# A nanobody against a Nocardia DUF732 protein

The surface covered by this nanobody was a largely helical face of a DUF732 domain-containing protein from Nocardia, with nonpolar side chains at its centre and charged ones around the rim. All structures and binding outcomes here were computed by a predictive model; nothing was measured.

Target sequence: MVSAPSATAVTVSRFISCVTTEAPGTTAHPENSGLGPASQTTCGEFRKLDIEGEKSLMDRILAENPGSKFDGSPNVALGTAKLVCLSKSEADKPVAVAIGMVTE

Starting nanobody: QVQLVESGGGLVQAGDSLTLSCAASGRTDNTYTMGWFRQHPGKEREFVASIILDDHDTYYADSVKGRFTISRDDVKNMVYLQMNSLKPEDTAVYYCAASIEEEIGGRRVWKPYWGQGTQVTVSS

Co-folded model of the target and the binder:
């Protein structure tokens, strides 16, 4: 156990049984390290999200990319992502790349 | 809500060009993006091209970049797919698609709508 002990005394969290609960669609992808954490989420990961997860993820992606062509247009970004990311051929692409928000 | 009708498919020779059309009718004010998918026999539908209706910005699958062009006629509510330098591998049923925001049960849901498809067959 590497772990160095993280934070000490706050083991209060051990009373919460959610040991693997992470926000869907927030997975680090080192190969896309030029993108912020939310912007690294792939179409394949996006497709697994529910409605709330999709909206939350897109809001974070937009916040990571101010001034993009989708800035101020979250509905257009979401609609485009929902269409493009239906294809398995796009599954490994970051959503932000697949919809044309950022270049690779 | 929206209805999508494709046309322009057919049988052509390798190297030929073909233009597909997609007419959108009905309620379209909640449609922001349209595109084309294709389905080869026995495979899932795959993305071909998309266009943002507002500004006509486009995106293409790698397999068709440089050969296919998607475009929009705002007045006629038409989306086109110009297919150049066609190959036998482009043989598929081509589907027009739209991503539409709907309210279902008090929640806003993004949902794909599809046309019935048009066959493109490219022979050598």
């Amino acid at each position: 156990m590497v772990s160095a002990p993280s934070a000490t005394a706050v083991t209060v969290s051990r009373f919460i049984s959610c040991v693997t609960t992470e926000a869907p669609g927030t997975t680090a992808h080192p190969e896309n390290s030029g993108l912020g954490p939310a912007s690294q989420t792939t179409c394949g990961e996006f497709r697994k999200l529910d409605i709330e997860g999709e909206k939350s993820l897109m809001d974070r992606i937009l916040a990571e990319n101010p001034g993009s062509k989708f800035d101020g247009s979250p509905n257009v970004a979401l609609g485009t992502a929902k269409l493009v990311c239906l294809s398995k051929s796009e599954a490994d692409k970051p959503v932000a790349v697949a919809i044309g928000m950022v270049t690779e | 809500q929206v209805q999508l009708v494709e046309s322009g498919g057919g049988l052509v020779q390798a190297g030929d060009s073909l233009t597909l059309s997609c007419a959108a009718s009905g309620r379209t004010d909640n449609t922001y993006t349209m595109g084309w998918f294709r389905q080869h026999p026995g495979k899932e539908r795959e993305f071909v091209a998309s266009i943002i209706l507002d500004d006509h910005d486009t995106y293409y699958a790698d397999s068709v970049k440089g050969r296919f062009t998607i475009s929009r006629d705002d007045v006629k509510n038409m989306v086109y797919l110009q297919m150049n330098s066609l190959k036998p591998e482009d043989t598929a049923v081509y589907y027009c698609a739209a991503s539409i925001e709907e309210e279902i049960g008090g929640r806003r849901v993004w949902k794909p709508y599809w046309g019935q498809g048009t066959q493109v067959t490219v022979s050598s």

Numbering runs sequentially along each chain, without an antibody scheme. Replacements were always in the binder, and each mutant was compared with the parent sequence, the best design up to that point.

## Mutant 1

With I to Q at position 52, R to D at 108 and P to D at 112, the predicted interaction suffered. I52 had rested on target F70, and P112 on target L86. No reliable pose emerged, perhaps because two nonpolar contacts had turned polar.

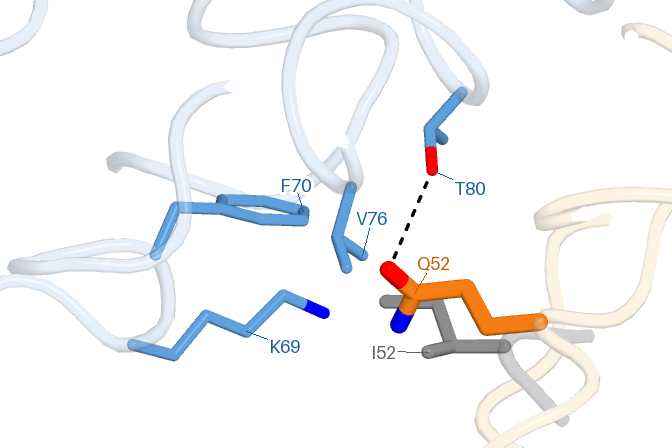
I to Q at 52 near target F70 and V76, with the old side chain gray, the new orange and target residues blue. Throughout, dashed lines are the polar contacts of just the one model drawn; some don't hold up in repeat predictions, and the text doesn't count them.

## Mutant 2

Replacing G with V at position 35, S with W at 50, A with F at 97 and W with T at 110 lowered predicted affinity. The model could not place this binder confidently. Three small residues facing target L83 and V84 had grown, while threonine was probably too short to span target N75, L78, G79 and K82 as W110 had.

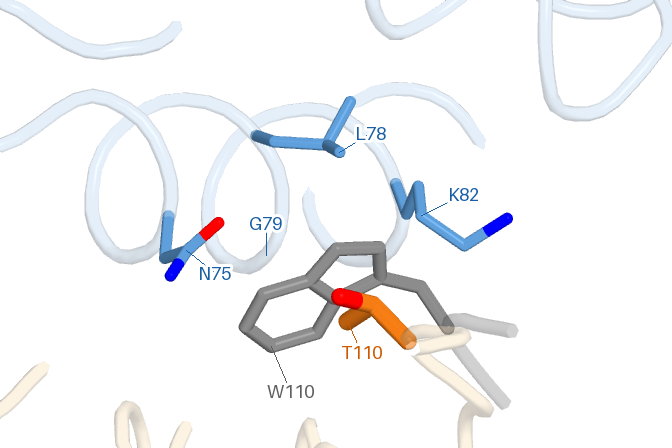
W to T at 110, with target N75, L78, G79 and K82.

## Mutant 3

Modelled binding was impaired by Y to K at position 32, T to L at 33, D to N at 57 and S to T at 99. Leucine could not supply T33's hydrogen bond to target T80, and asparagine lacked the charge of D57's salt bridge to target K69. With the pose uncertain, neither could be singled out.

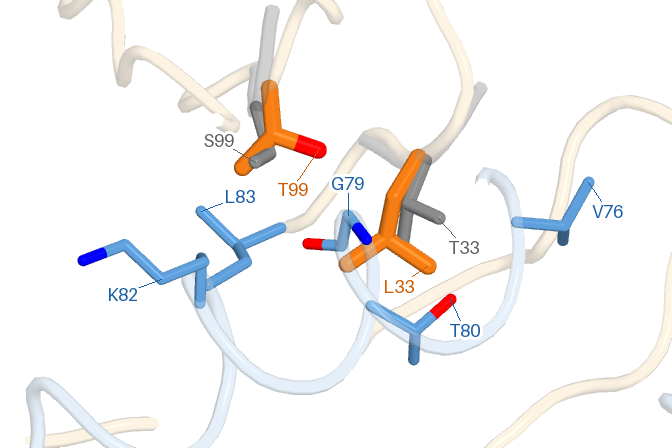
T to L at 33 and S to T at 99, laid onto the earlier pose near target G79 and T80.

## Mutant 4

The computed interaction suffered with Y to V at position 32, S to G at 99 and R to L at 108. Y32 had touched target V76, and S99 had hydrogen-bonded to the backbone of target G79. Trimming both may explain why no convincing pose remained.

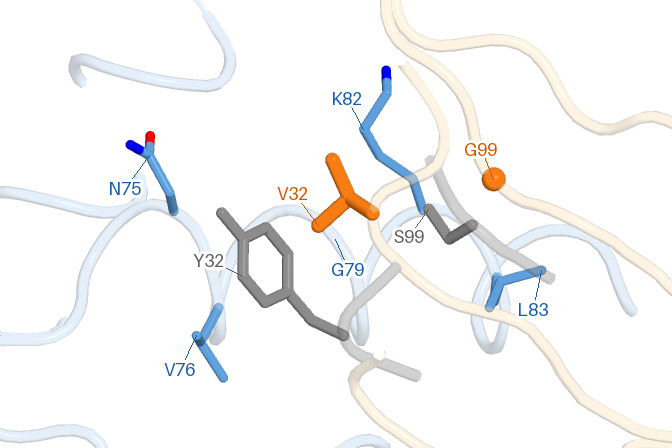
S to G at 99 and Y to V at 32, near target V76 and G79.

## Mutant 5

Given S to T at position 50, I to P at 52 and Y to M at 59, affinity was predicted to rise. In CDR2, T50 now met target L83, while P52 left target F70 and grazed target V76. M59 traded tyrosine's hydrogen bonds to target E90 and K93 for contact with target I99 and G100. Better nonpolar packing may have outweighed those losses. This became the parent sequence.

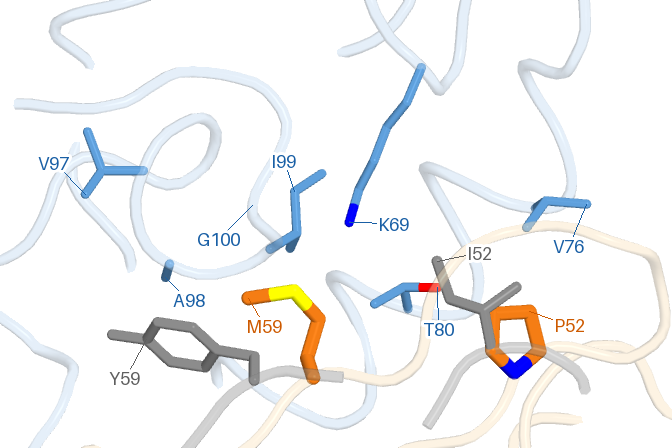
Y to M at 59 and I to P at 52, near target V76, I99 and G100.

## Mutant 6

Predicted binding was badly impaired by G to F at position 35, T to I at 50 and P to Y at 112. These positions had faced target L83 and L86. No dependable pose formed, possibly for lack of room for two new rings.

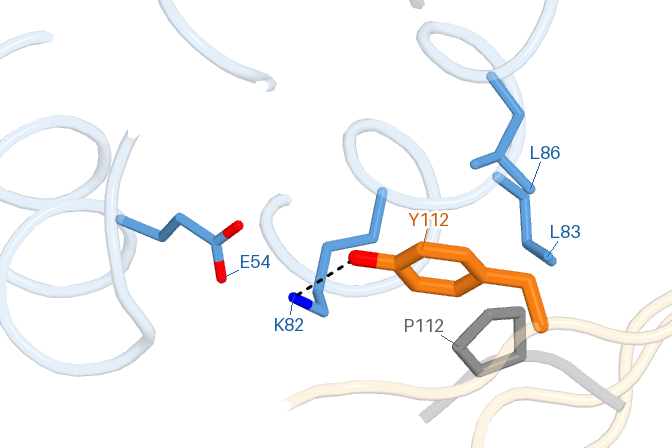
P to Y at 112, near target L83 and L86.

## Mutant 7

With D to E at position 54, S to D at 99 and V to L at 109, the modelled interaction suffered. L109 still touched target I51, and E54 found no lasting partner. D99 reached target K82 but lost serine's hydrogen bond to target G79. Framework F47 also lost its backbone hydrogen bond to target S87.

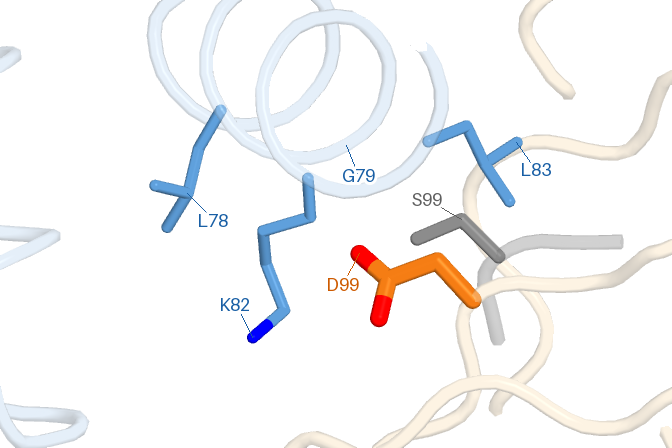
S to D at 99, near target G79, K82 and L83.

## Mutant 8

Predicted affinity rose sharply with D to N at position 57, A to P at 97, A to I at 98 and V to Y at 109. Where aspartate had merely touched target K69, N57 hydrogen-bonded to it and reached target F70. Y109 exchanged valine's contact with target I51 for target L49 and D50.

P97 and I98 made little contact, though they may have reshaped CDR3. Binder D29 gained a salt bridge to target K82 and binder E101 met target I51, while S99 let go of target G79. No replacement could take sole credit, and all four entered the parent sequence.

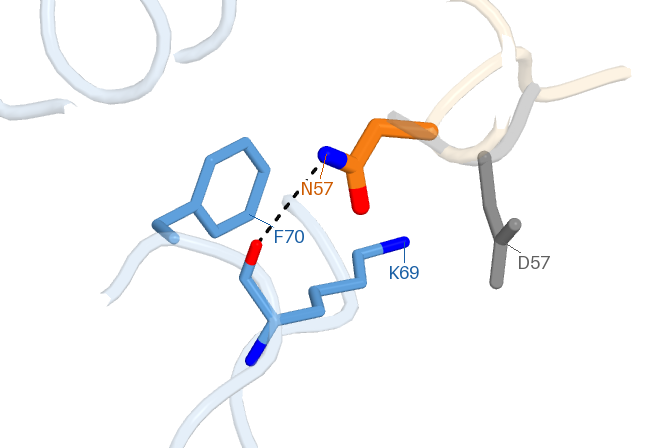
D to N at 57, with target K69 and F70.

## Mutant 9

Computed binding was severely impaired by T to I at position 33, S to R at 99, R to S at 108 and Y to R at 109. The pose became unreliable. Isoleucine lacked the hydroxyl that T33 had offered target T80, and arginine at 99 may have been repelled by target K82.

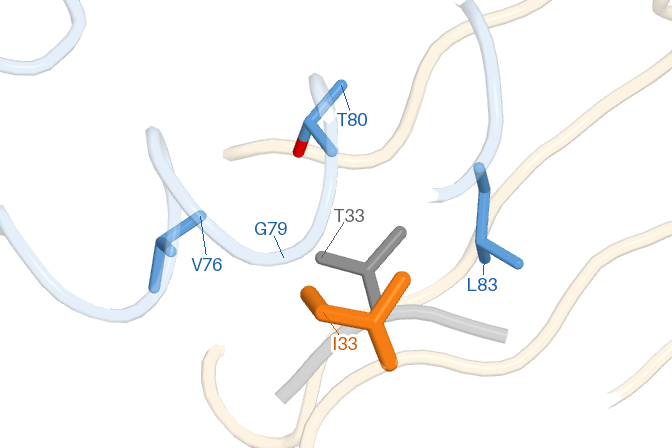
T to I at 33, near target G79, T80 and L83.

## Mutant 10

The predicted interaction was essentially unaffected by Y to R at position 32, T to S at 33, S to N at 99 and W to F at 110. R32 left target N75, and S33 kept only target G79, losing the hydrogen bonds to target T80. N99 bonded to the backbone of target K82, perhaps compensating, and F110 preserved tryptophan's contacts with target I51 and K82. The parent sequence was retained.

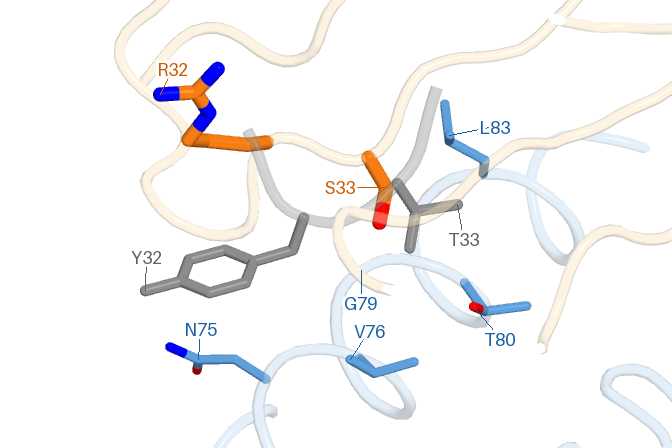
T to S at 33 and Y to R at 32, near target N75, G79 and T80.

## Mutant 11

With D to Y at position 29, T to W at 50, E to I at 101 and W to Y at 110, expected affinity fell steeply. I101 and Y110 kept the old contacts, and W50 spread over target V76, T80 and L83. The likelier costs were the salt bridge to target K82 and binder N57's contact with target F70, both lost.

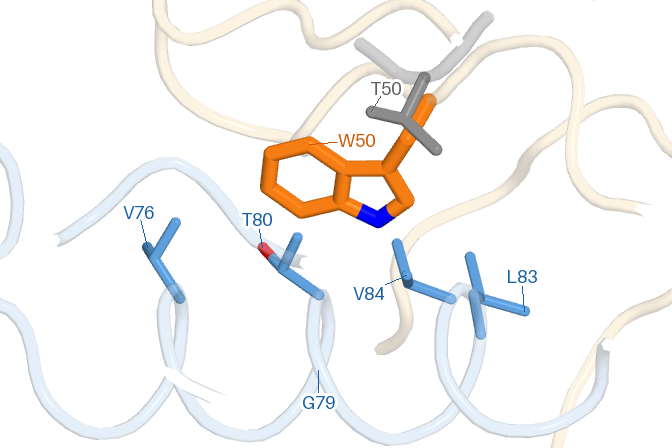
T to W at 50, near target V76, T80 and L83.

## Mutant 12

Modelled binding was greatly impaired by N to S at position 30, P to Q at 52 and R to D at 108. Position 30 stayed out of contact, and Q52 added target F70. However, D108 lost arginine's packing and backbone hydrogen bond with target I51, the binder shifted, and its D29 parted from target K82.

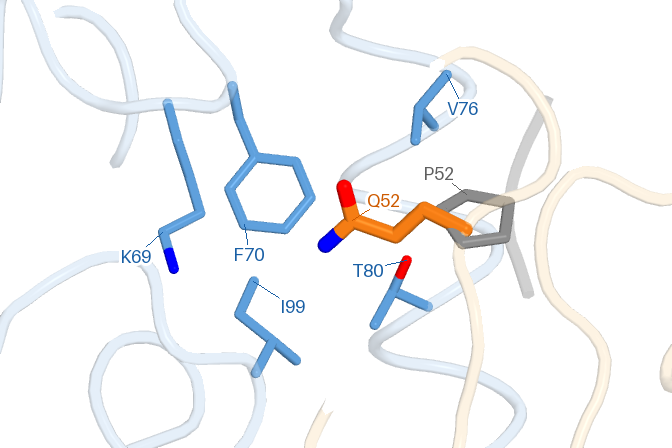
P to Q at 52, near target F70 and V76.

## Mutant 13

The computed interaction suffered heavily with Y to H at position 32, T to S at 50, R to P at 108 and Y to L at 109. P108 kept the backbone hydrogen bond to target I51, but H32 left target N75, S50 only skimmed target L83, and L109 lost target L49. Several small losses may have added up.

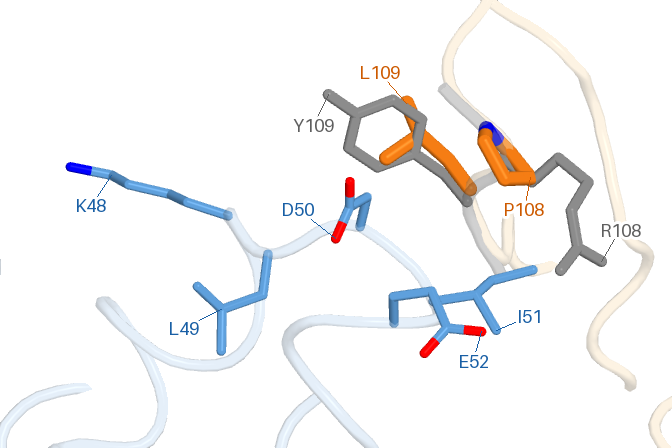
Y to L at 109 and R to P at 108, near target L49, D50 and I51.

## Mutant 14

Affinity was predicted to fall with D to K at position 29, N to D at 57 and S to Q at 99. Q99 leaned against target K82, but K29, now sharing that lysine's charge, lost the salt bridge. D57 held neither target K69 nor F70, despite a charge that should have suited K69.

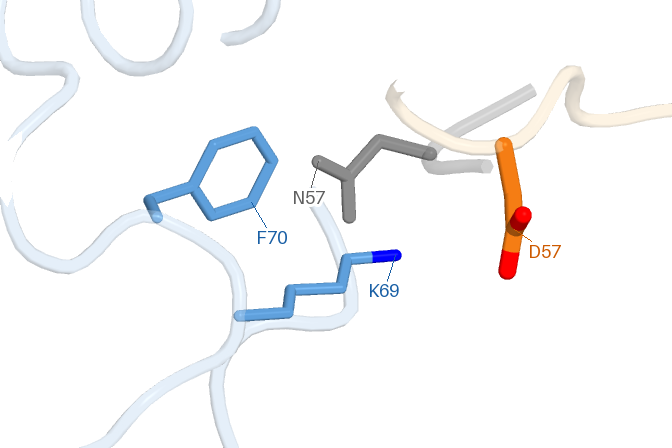
N to D at 57, with target K69 and F70.

## Mutant 15

Predicted binding was strongly impaired by Y to F at position 32, M to V at 34 and R to D at 108. F32 left target N75, and V34 still just brushed target L83. D108 abandoned target I51 for a salt bridge with target K55. That apparently did not repay a shift in pose that cost contacts at binder D29, T50 and E101.

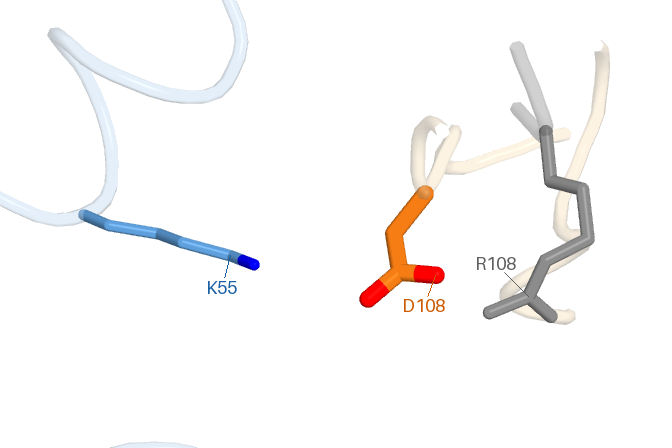
R to D at 108 beside target K55, with the old binder laid onto the new pose.

## Mutant 16

The modelled interaction suffered greatly with Y to F at position 32, N to S at 57, W to L at 110 and K to I at 111. F32 moved to target I51, L110 kept tryptophan's partners, and position 111 remained unengaged. More telling, probably, S57 lost target K69 and F70, and binder D29 lost its salt bridge.

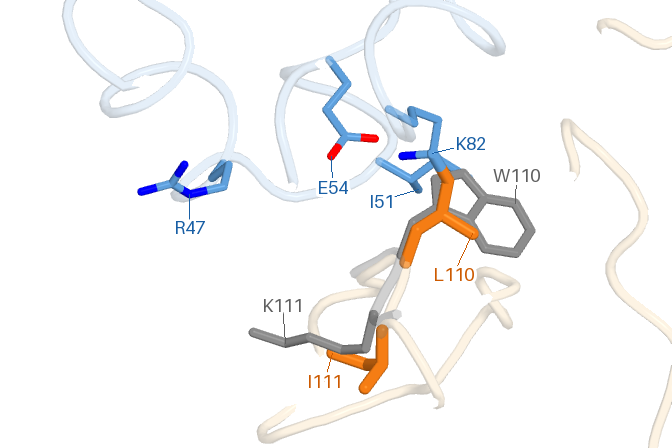
W to L at 110 and K to I at 111, near target I51 and K82.

## Mutant 17

With N to W at position 57, M to Y at 59 and Y to I at 109, computed affinity dropped sharply. W57 and Y59 touched more target residues, but the hydrogen bond to target K69 disappeared, and I109 left target L49 and D50. Salt bridges from binder D29 and R107 to target K82 and D50 also broke, so extra bulk seemed a poor trade.

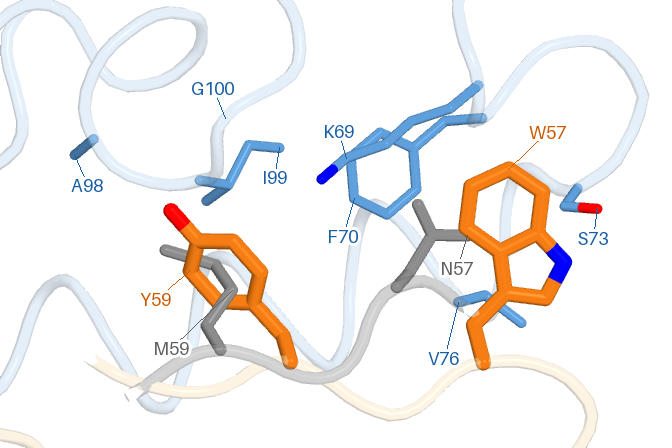
M to Y at 59 and N to W at 57, near target K69, F70 and I99.

## Mutant 18

Predicted binding was about unchanged by Y to Q at position 32, T to I at 50 and E to I at 101. Q32 left target N75, I50 added target V84 to L83, and I101 still met target I51. Isoleucine at 50 therefore seemed unlikely to have sunk mutant 6 alone. The parent sequence stood.

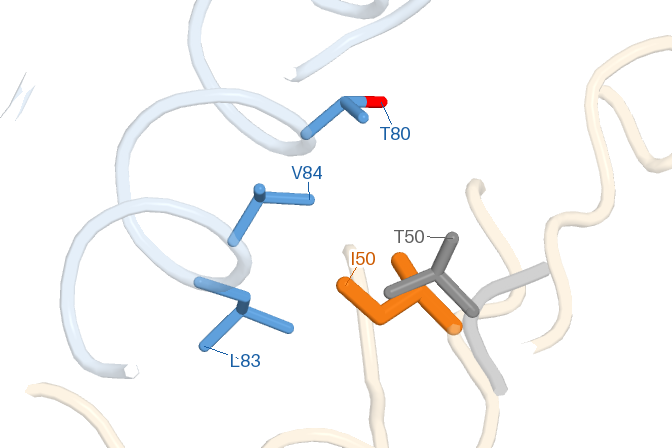
T to I at 50, with target T80, L83 and V84.

## What the target wants

The best design was mutant 8, which included the replacements of mutant 5. It had a confidently modelled interface and was predicted to bind far better than the start.

Final nanobody: QVQLVESGGGLVQAGDSLTLSCAASGRTDNTYTMGWFRQHPGKEREFVATIPLDDHNTMYADSVKGRFTISRDDVKNMVYLQMNSLKPEDTAVYYCPISIEEEIGGRRYWKPYWGQGTQVTVSS

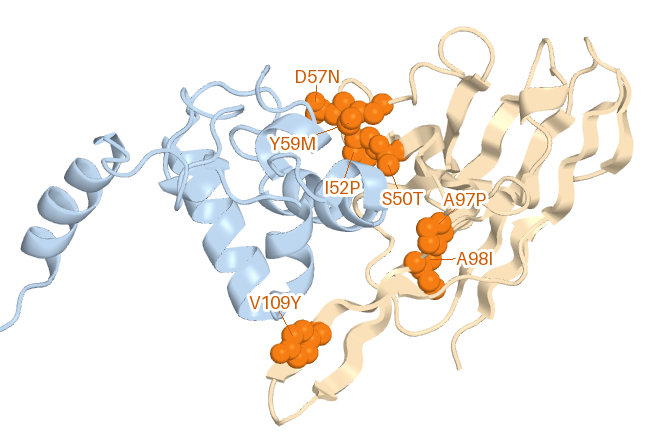
The final complex, target pale blue and binder pale orange, with side chains that differ from the start as orange spheres.

The predictions favored nonpolar cover for target L83 and L86, supplied by binder F37, T50, P112 and W114, and for target I99, supplied by M59. Around that core they favored acids at binder 29, 44 and a base at 107, paired with target K82, K88 and D50 respectively. They also favored asparagine at 57 against target K69 and F70, tyrosine at 109 over target L49 and D50, and the backbone of 108 bonded to target I51.

There was apparent latitude for threonine or serine at 33, threonine or isoleucine at 50, and tryptophan or phenylalanine at 110, and more at 32 and 101. Although no replacement was tried alone, the predictions argued against large rings at 35, 50 and 112, aspartate at 108, and anything that broke the salt bridge between binder D29 and target K82.